# Mutating a Helical Minibinder Against a Bacterial Translation Protein

A leucine, set between a proline and a lysine in a long loop, is the most distinctive residue of this site. The target, a protein of the bacterial translational machinery, also presents acidic side chains and short stretches of helix there. The starting binder was a helical miniprotein of 94 residues.

Target sequence: MRTNVGLWIDHRKAIVVAVTEKGEEIKEIISEVEKQPRRSGDSPLKGTYESHQVPADDSLQRTFTGELNVYYDAVIAYIRDAESILIFGPGEAKEELKERLEKNNLGSRVVGIEIVDKMTNNQISAKTRQYFAKSR

Starting binder: GELRRLRRIIQRLIATFPAQRRRYLQRRLDRLMREGNMERIIDYGNSLVQRLEIIEEEYEEFEYDRDFRRFRRRFRSARREFRALRRRWLRRNQ

Folding the sequences together gives this model.
């Protein structure tokens, strides 16, 4: 099966448009970054703007990075068999996904990477169809 | 110049994160600045804005809290300035 993929991605979600000879499918994949449950009571920002030292805690960044990698691996599992992949997005996720694809020996499948702003599903679908219609 | 202005705006965004997270975020900014790739620096800033928007949503229940109000005021001010700079850059480079 020949599948071409266009995907819009940021750190919150990926919208994947898969185009085949039989049509188009759209899939949404959600990340869990920054959505950790909070204890009741005090704000998690309490005291953070006072002028005294607050120790750095790099474990928080490691948790964020770990959650991103789970999310990117879920995206890769969905698009793994695609012949060509166009990646677009408004921030760092597009390059981070490309790097993760390279680590999975799928980097050659990436045919483009583009900076864009927020897009509707219809816009993402249209961009994907237009891009791959020209490559026929 | 524009690169120094972008650095200062992103530093303001970093300063609105919980204090425990700022050292890592500043070190990453410093690395990106040494590489000098404006597009990657702008993408970093936009990703920080998105993370702060998630934080704002998650902590909305603290709207009367002094620290949350200070966060929201500072974040929204820095976001406005960053978005204006990003829009200008995109018009010239897209």
């Amino acid at each position: 099966m020949r599948t071409n993929v266009g995907l819009w991605i940021d750190h919150r979600k990926a919208i994947v448009v898969a185009v085949t000879e039989k049509g188009e499918e759209i899939k949404e994949i959600i990340s869990e970054v920054e959505k950790q449950p909070r204890r009741s009571g005090d704000s998690p920002l309490k005291g953070t703007y006072e002028s005294h030292q607050v120790p750095a805690d790099d474990s928080l960044q490691r948790t964020f990075t770990g959650e991103l990698n789970v999310y990117y691996d879920a995206v890769i599992a969905y698009i793994r068999d695609a012949e060509s992949i166009l990646i677009f997005g408004p921030g760092e996720a597009k390059e981070e996904l490309k790097e993760r694809l390279e680590k999975n020996n799928l980097g050659s499948r990436v045919v483009g990477i583009e900076i864009v702003d927020k897009m509707t599903n219809n816009q993402i679908s249209a961009k994907t169809r237009q891009y791959f219609a020209k490559s026929r | 110049g524009e690169l120094r202005r972008l650095r200062r705006i992103i530093q303001r965004l970093i300063a609105t994160f919980p204090a425990q997270r700022r050292r890592y975020l500043q070190r990453r900014l410093d690395r990106l600045m040494r590489e000098g790739n404006m597009e990657r620096i702008i993408d970093y800033g936009n990703s920080l804005v998105q993370r702060l928007e998630i934080i704002e949503e998650e902590y909305e229940e603290f709207e009367y809290d002094r620290d949350f109000r200070r966060f929201r005021r500072r974040f929204r001010s820095a976001r406005r300035e960053f978005r204006a700079l990003r829009r200008r850059w995109l018009r010239r480079n897209q």

Every structure and outcome described here came from computer prediction, and none was measured.

In the starting model, the binder's second helix lay against target residues Val54 to Gln61. Its third helix ran past target Gly91, Glu92, Asp10 and Glu34, and its fourth reached target Leu45, Tyr49 and Ile115. Each candidate carried mutations in the binder and was compared with the parent, the best design up to that point.

## Arg51→Glu/Trp89→Tyr

Predicted affinity fell sharply, and the candidate could not be placed reliably on the target. In the parent, Arg51 of the third helix formed a salt bridge with target Glu34 and lay against target Phe64, whereas Trp89 only grazed target Ile115. Facing one carboxylate with another was the likelier problem, although the mutations were not separated.

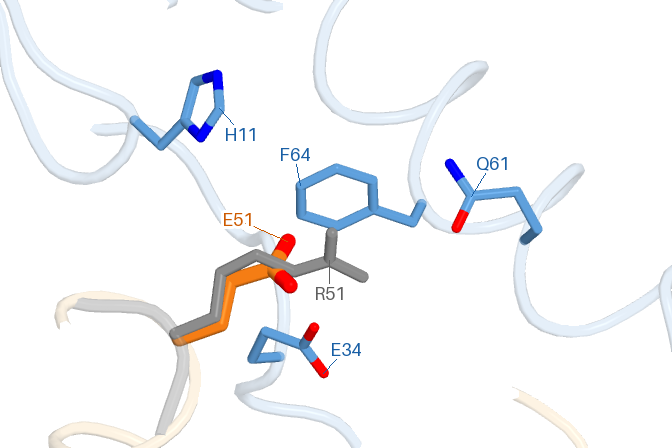
Arg51→Glu, laid onto the parent's pose near target Glu34 and Phe64, with the old side chain gray, the new one orange and target residues blue. Dashes in these pictures mark polar contacts in a single prediction; the text counts only contacts that most of the models share.

## Ala19→Leu/Asp43→Phe

This candidate underperformed badly in silico and yielded no dependable pose. The parent's Ala19, in the second helix, hydrogen-bonded through its backbone to target Thr48 and touched Val54. Its Asp43, in the third helix, rested on target Gly91 and paired with Lys94. Either larger replacement could have crowded the interface, and phenylalanine also removed a polar partner for the lysine.

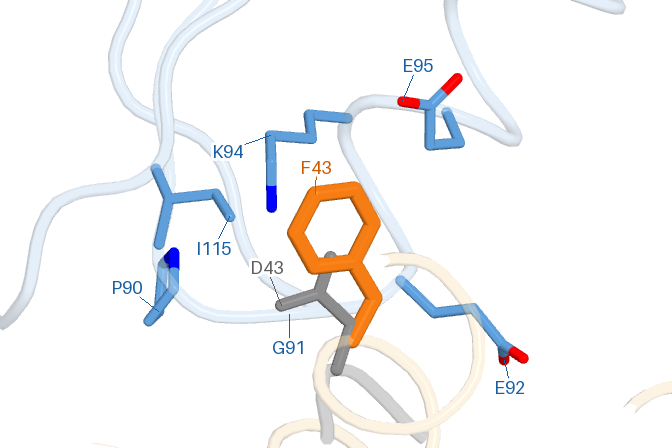
Asp43→Phe beside target Gly91, Glu92 and Lys94.

## Arg51→Lys/Phe71→Ile

Together these mutations caused a steep fall in predicted affinity. Lys51 kept the positive charge but hydrogen-bonded to target His11, abandoning Glu34 and Phe64. In the fourth helix, Ile71 lost the phenylalanine's packing against target Leu45 and Tyr49. Binder residues Thr16, Pro18 and Ala19 also lost contacts with that loop, suggesting that conserving charge and hydrophobicity was insufficient when shape changed.

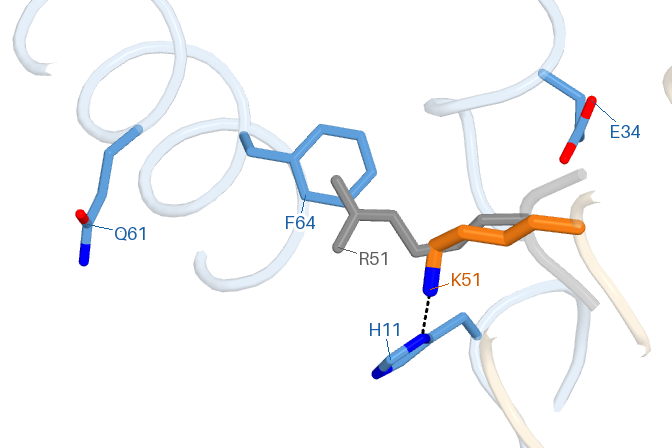
Arg51→Lys with target His11, Glu34, Gln61 and Phe64.

## Glu58→Gln/Leu90→Met

Predicted affinity was essentially unchanged, and the parent was retained. Gln58 lay against target Lys35, as the glutamate had, and added a hydrogen bond to the backbone of target Gln36. Met90 took over the leucine's packing on target Ile115. Both replacements were close in size to the originals, which probably made them easy to accommodate.

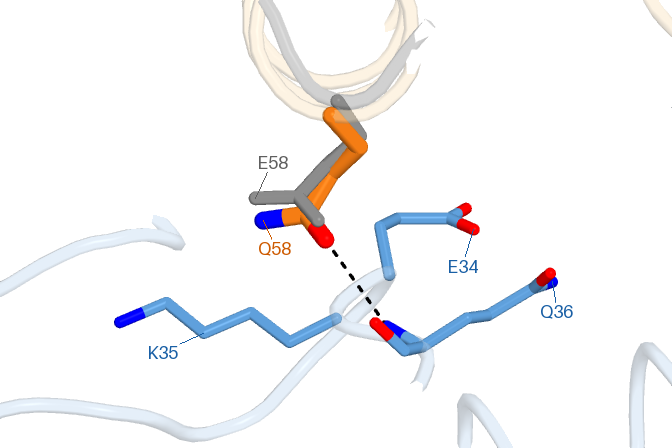
Glu58→Gln near target Glu34, Lys35 and Gln36.

## Asp67→Asn/Phe71→Ser

In silico, the candidate underperformed by a wide margin. The parent's Asp67, in the fourth helix, touched target Leu45 and Lys46 and hydrogen-bonded to the backbone of Gly47. Neither Asn67 nor Ser71 kept a stable contact, and binder residues Thr16, Pro18 and Ala19 again lost their hold on the target loop. Any relief from removing a negative charge near target Glu50 was apparently outweighed.

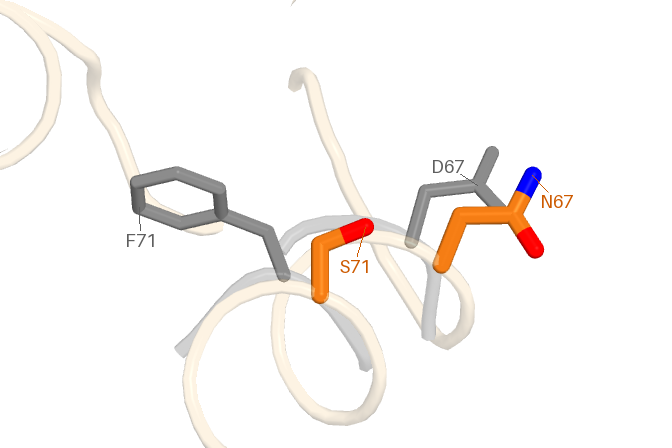
Asp67→Asn/Phe71→Ser, with the parent laid onto the new pose and no target residue close enough to draw.

## Phe71→Tyr/Arg74→Asp

The candidate performed about as well as the parent in silico and did not replace it. Tyr71 still packed against target Tyr49, while binder Phe68 took up the contact with target Leu45. Arg74 had only brushed target Tyr49, so Asp74 had little to lose. The contrast with isoleucine and serine suggested that position 71 benefited from an aromatic ring.

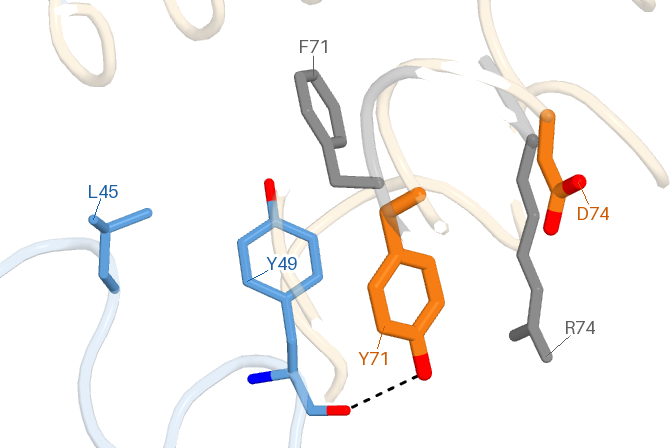
Phe71→Tyr/Arg74→Asp with target Leu45 and Tyr49.

## Arg23→Ile/Tyr24→Phe

Predicted affinity fell with these second-helix mutations. Arg23 had covered target Ala56 and formed a salt bridge with Asp58, but Ile23 scarcely reached the alanine. Phe24 lay against target Ala56, Asp57 and Asp58, whereas the tyrosine had met Gln61. A nonpolar ring was probably a poor substitute for an arginine beside this acidic stretch.

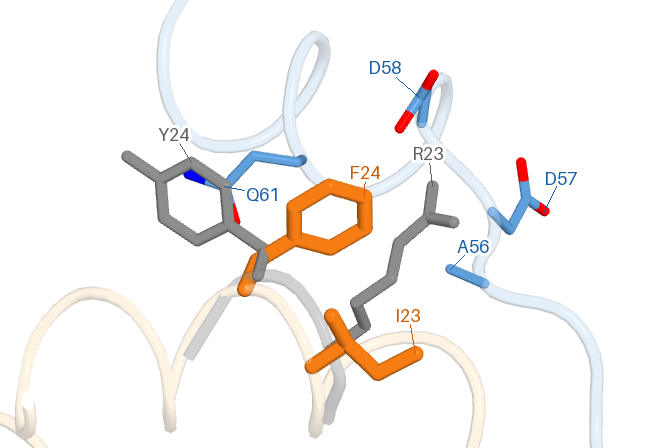
Arg23→Ile/Tyr24→Phe beside target Ala56, Asp57, Asp58 and Gln61.

## Asp67→Asn/Phe68→Ile

The parent outperformed this candidate in silico. Asn67 traded the aspartate's contacts for a hydrogen bond to the backbone of target Leu45 and packing on Tyr49. Ile68 settled against target Pro44 and Leu45, the latter only grazed by the phenylalanine. However, binder Pro18 left target Leu45, and Ala19 and Arg22 lost hydrogen bonds to target Thr48. The new contacts seemed to come at the expense of existing ones.

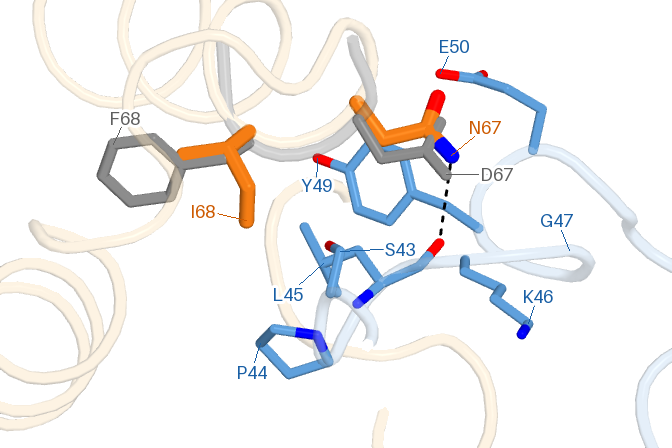
Asp67→Asn/Phe68→Ile along the target loop from Ser43 to Glu50.

## Glu39→Ala/Glu57→Lys

Little happened to predicted affinity, so the parent stayed. Both positions lay in the third helix. Ala39, like the glutamate, made only glancing contact with target Ile115. Lys57 gave up a salt bridge to target Arg12 and found no lasting partner, which suggested that this ion pair contributed little.

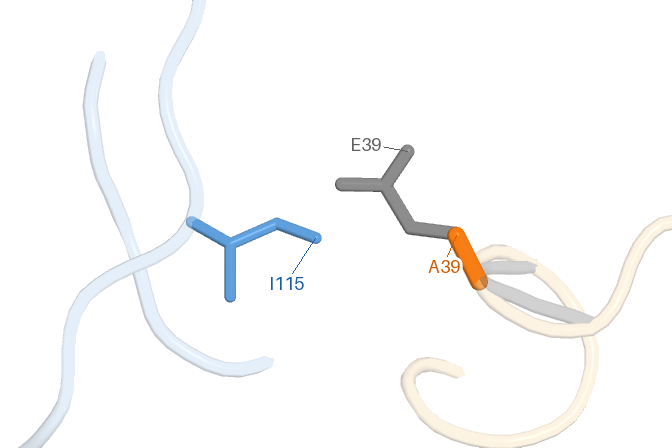
Glu39→Ala near target Ile115.

## Thr16→Met/Arg70→Ile

These mutations lowered predicted affinity. Met16, in the first helix, preserved the backbone hydrogen bond to target Tyr49, and Ile70 packed against that tyrosine as the arginine had. The local contacts therefore did not explain the decline. Elsewhere, binder Ala19 and Arg22 lost hydrogen bonds to target Thr48, but the tolerated Phe71→Tyr/Arg74→Asp candidate had lost them too.

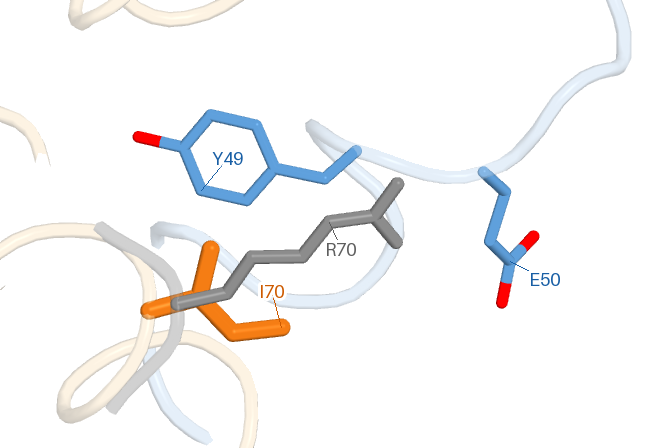
Arg70→Ile with target Tyr49 and Glu50.

## Pro18→Ser/Arg51→Ile

A large fall in predicted affinity followed, and the binding pose became uncertain. In the parent, Pro18 sat in the loop between the first two helices and packed on target Leu45. Serine would make that loop more flexible and less hydrophobic. Isoleucine at position 51 could neither pair with target Glu34 nor match the arginine's reach. Either loss might have been responsible.

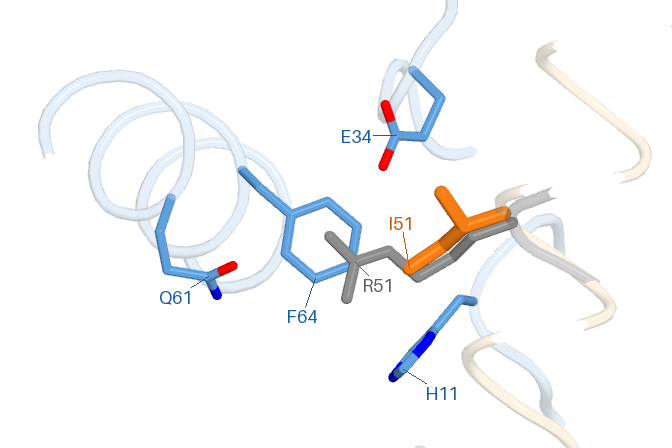
Arg51→Ile, laid onto the parent's pose near target Glu34 and Phe64.

## Ser47→Asn/Glu58→Arg

Here the candidate severely underperformed in silico, with no trustworthy placement on the target. The parent's Ser47, in the third helix, nestled against target Glu92 and hydrogen-bonded to its backbone, an arrangement that may have left no room for asparagine. Arg58 would also have brought a long, positive side chain next to target Lys35.

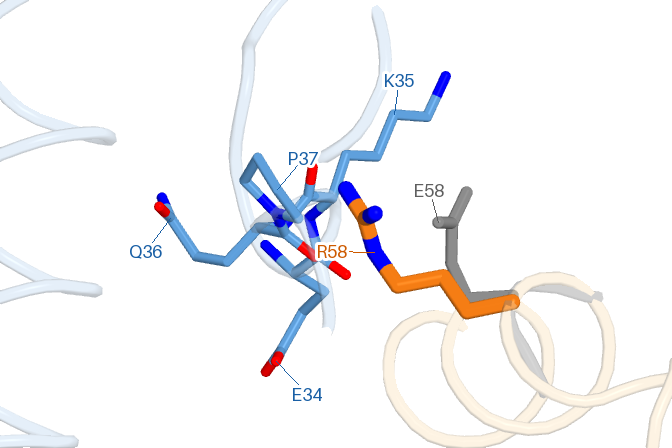
Glu58→Arg, laid onto the parent's pose beside target Lys35, Gln36 and Pro37.

## Ala15→Asn/Glu53→Tyr

Predicted affinity dropped steeply. Before and after mutation, binder position 15 only skimmed target Tyr49, and position 53 only skimmed target Arg12, so neither offered a direct explanation. Binder Gln50, however, lost its hydrogen bonds to target Asp10 and His11, and binder Arg40 lost its salt bridge to target Glu95. The damage may have been indirect, through a shift of the third helix.

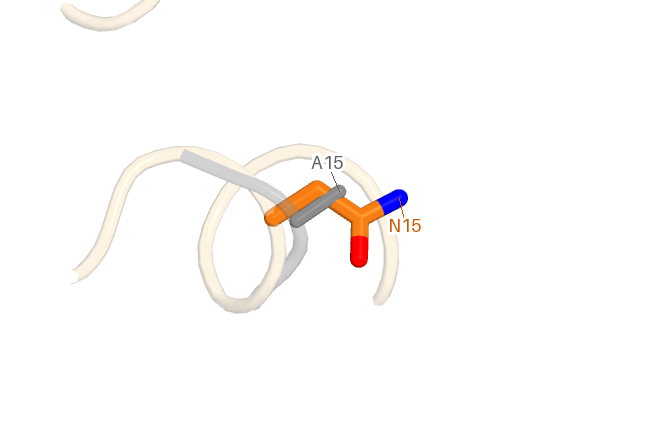
Ala15→Asn, with no target residue close enough to draw.

## Phe17→Trp/Tyr59→Arg

This pair underperformed the parent in silico. Phe17, in the binder's first loop, had only brushed target Thr48, whereas Trp17 packed on target Glu34. Arg59 kept the tyrosine's contact with target Pro44 and added Gln36 and Leu45. Meanwhile, binder Thr16, Pro18 and Ala19 lost contacts with the target loop, which the longer side chains may have displaced.

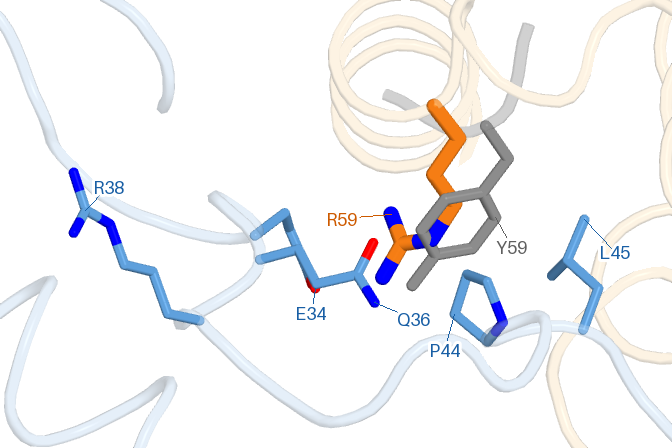
Tyr59→Arg among target Gln36, Pro44 and Leu45.

## Gln50→Glu/Glu58→Ala

Predicted affinity rose, and this candidate became the parent. Binder Glu50 still packed on target Asp10 and hydrogen-bonded to the backbone of His11, but a like-charge pairing replaced the glutamine's hydrogen bond to the aspartate. Ala58 gave up the contact with target Lys35. These contacts did not readily account for the gain. The glutamate may have benefited from nearby target Arg12, or the alanine from its small size and helix propensity.

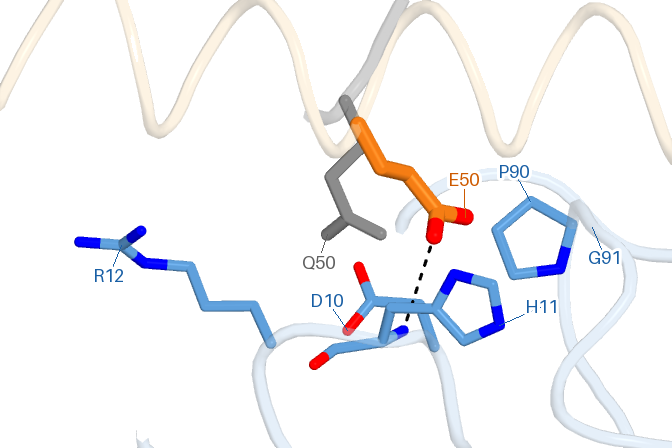
Gln50→Glu beside target Asp10, His11 and Arg12.

## Phe17→Leu/Asp43→Ser

The candidate outperformed its new parent in silico and was carried forward with all four mutations. Leu17 lightly touched target Pro44, Leu45 and Tyr49, and neighboring binder Pro18 gained contacts with target Pro44, Lys46 and Gly47. Ser43 stayed against target Gly91 and replaced the salt bridge to Lys94 with a hydrogen bond. Smaller side chains plausibly allowed a closer fit at both positions, where tryptophan and phenylalanine, respectively, had accompanied losses.

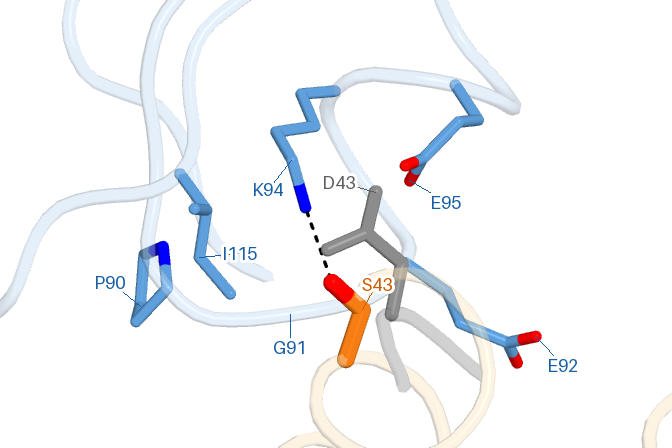
Asp43→Ser with target Gly91, Glu92 and Lys94.

## Glu50→Phe/Phe62→Tyr

Predicted affinity fell markedly, leaving the parent in place. Binder Glu50 had been hydrogen-bonding to the backbone of target His11 and Arg12. Phe50 lost those bonds, although it packed on both residues and on target Val33, Glu34 and Phe64. Tyr62, at a loop position with no stable contact in this parent, reached target Gly41 and Ser43, while binder Pro18 and Ala19 lost contacts with the same loop. Added packing apparently could not replace the polar anchoring.

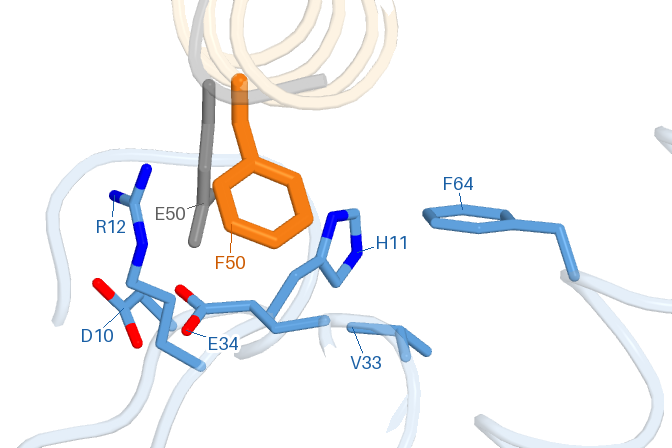
Glu50→Phe among target His11, Arg12, Val33, Glu34 and Phe64.

## The Phe17→Leu/Asp43→Ser/Gln50→Glu/Glu58→Ala design

The best design combined these four mutations. Its predicted affinity was far above that of the starting binder, and its interface was modelled with confidence.

Final binder: GELRRLRRIIQRLIATLPAQRRRYLQRRLDRLMREGNMERIISYGNSLVERLEIIEEAYEEFEYDRDFRRFRRRFRSARREFRALRRRWLRRNQ

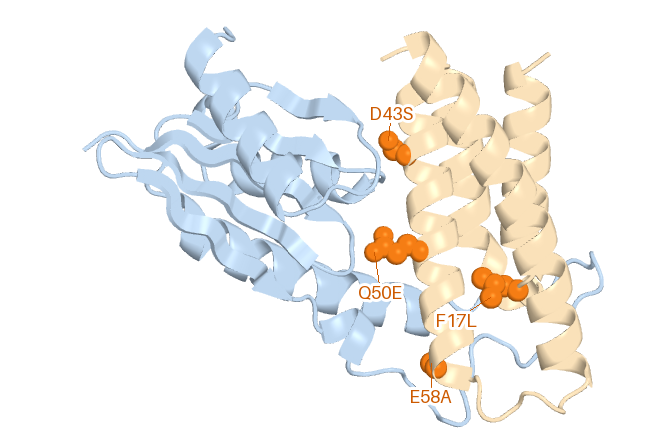
The final complex, with the target pale blue, the binder pale orange and the mutated side chains as orange spheres.

Because mutations came in pairs, preferences at single positions remained inferences. The predictions favored a close fit to the target loop from Pro44 to Tyr49, with binder Pro18 lying along it and Ala19 bonded backbone to backbone with target Thr48. They also favored a modest hydrophobic residue at binder position 17 and an aromatic ring at 71, near target Leu45.

Along the binder's third helix, small polar residues at 43 and 47 suited target Gly91, Glu92 and Lys94. Position 50 was best served by a hydrogen-bond acceptor such as glutamate, facing the backbone of target His11 and Arg12, and alanine sufficed at 58. Binder Arg51, which finally met target Gln61 and Phe64, was worth preserving, since every candidate that replaced it fared far worse. Binder arginines at 21, 23, 28 and 86 complemented target Asp57, Asp58, Glu92 and Asp117, respectively, while leucine or methionine at 90 could cover target Ile115.

The predictions argued against larger side chains at binder positions 17, 19, 43 and 47, phenylalanine at 50, arginine at 58 and asparagine at 67. More generally, they disfavored new contacts gained at the cost of the binder's fit around target Leu45.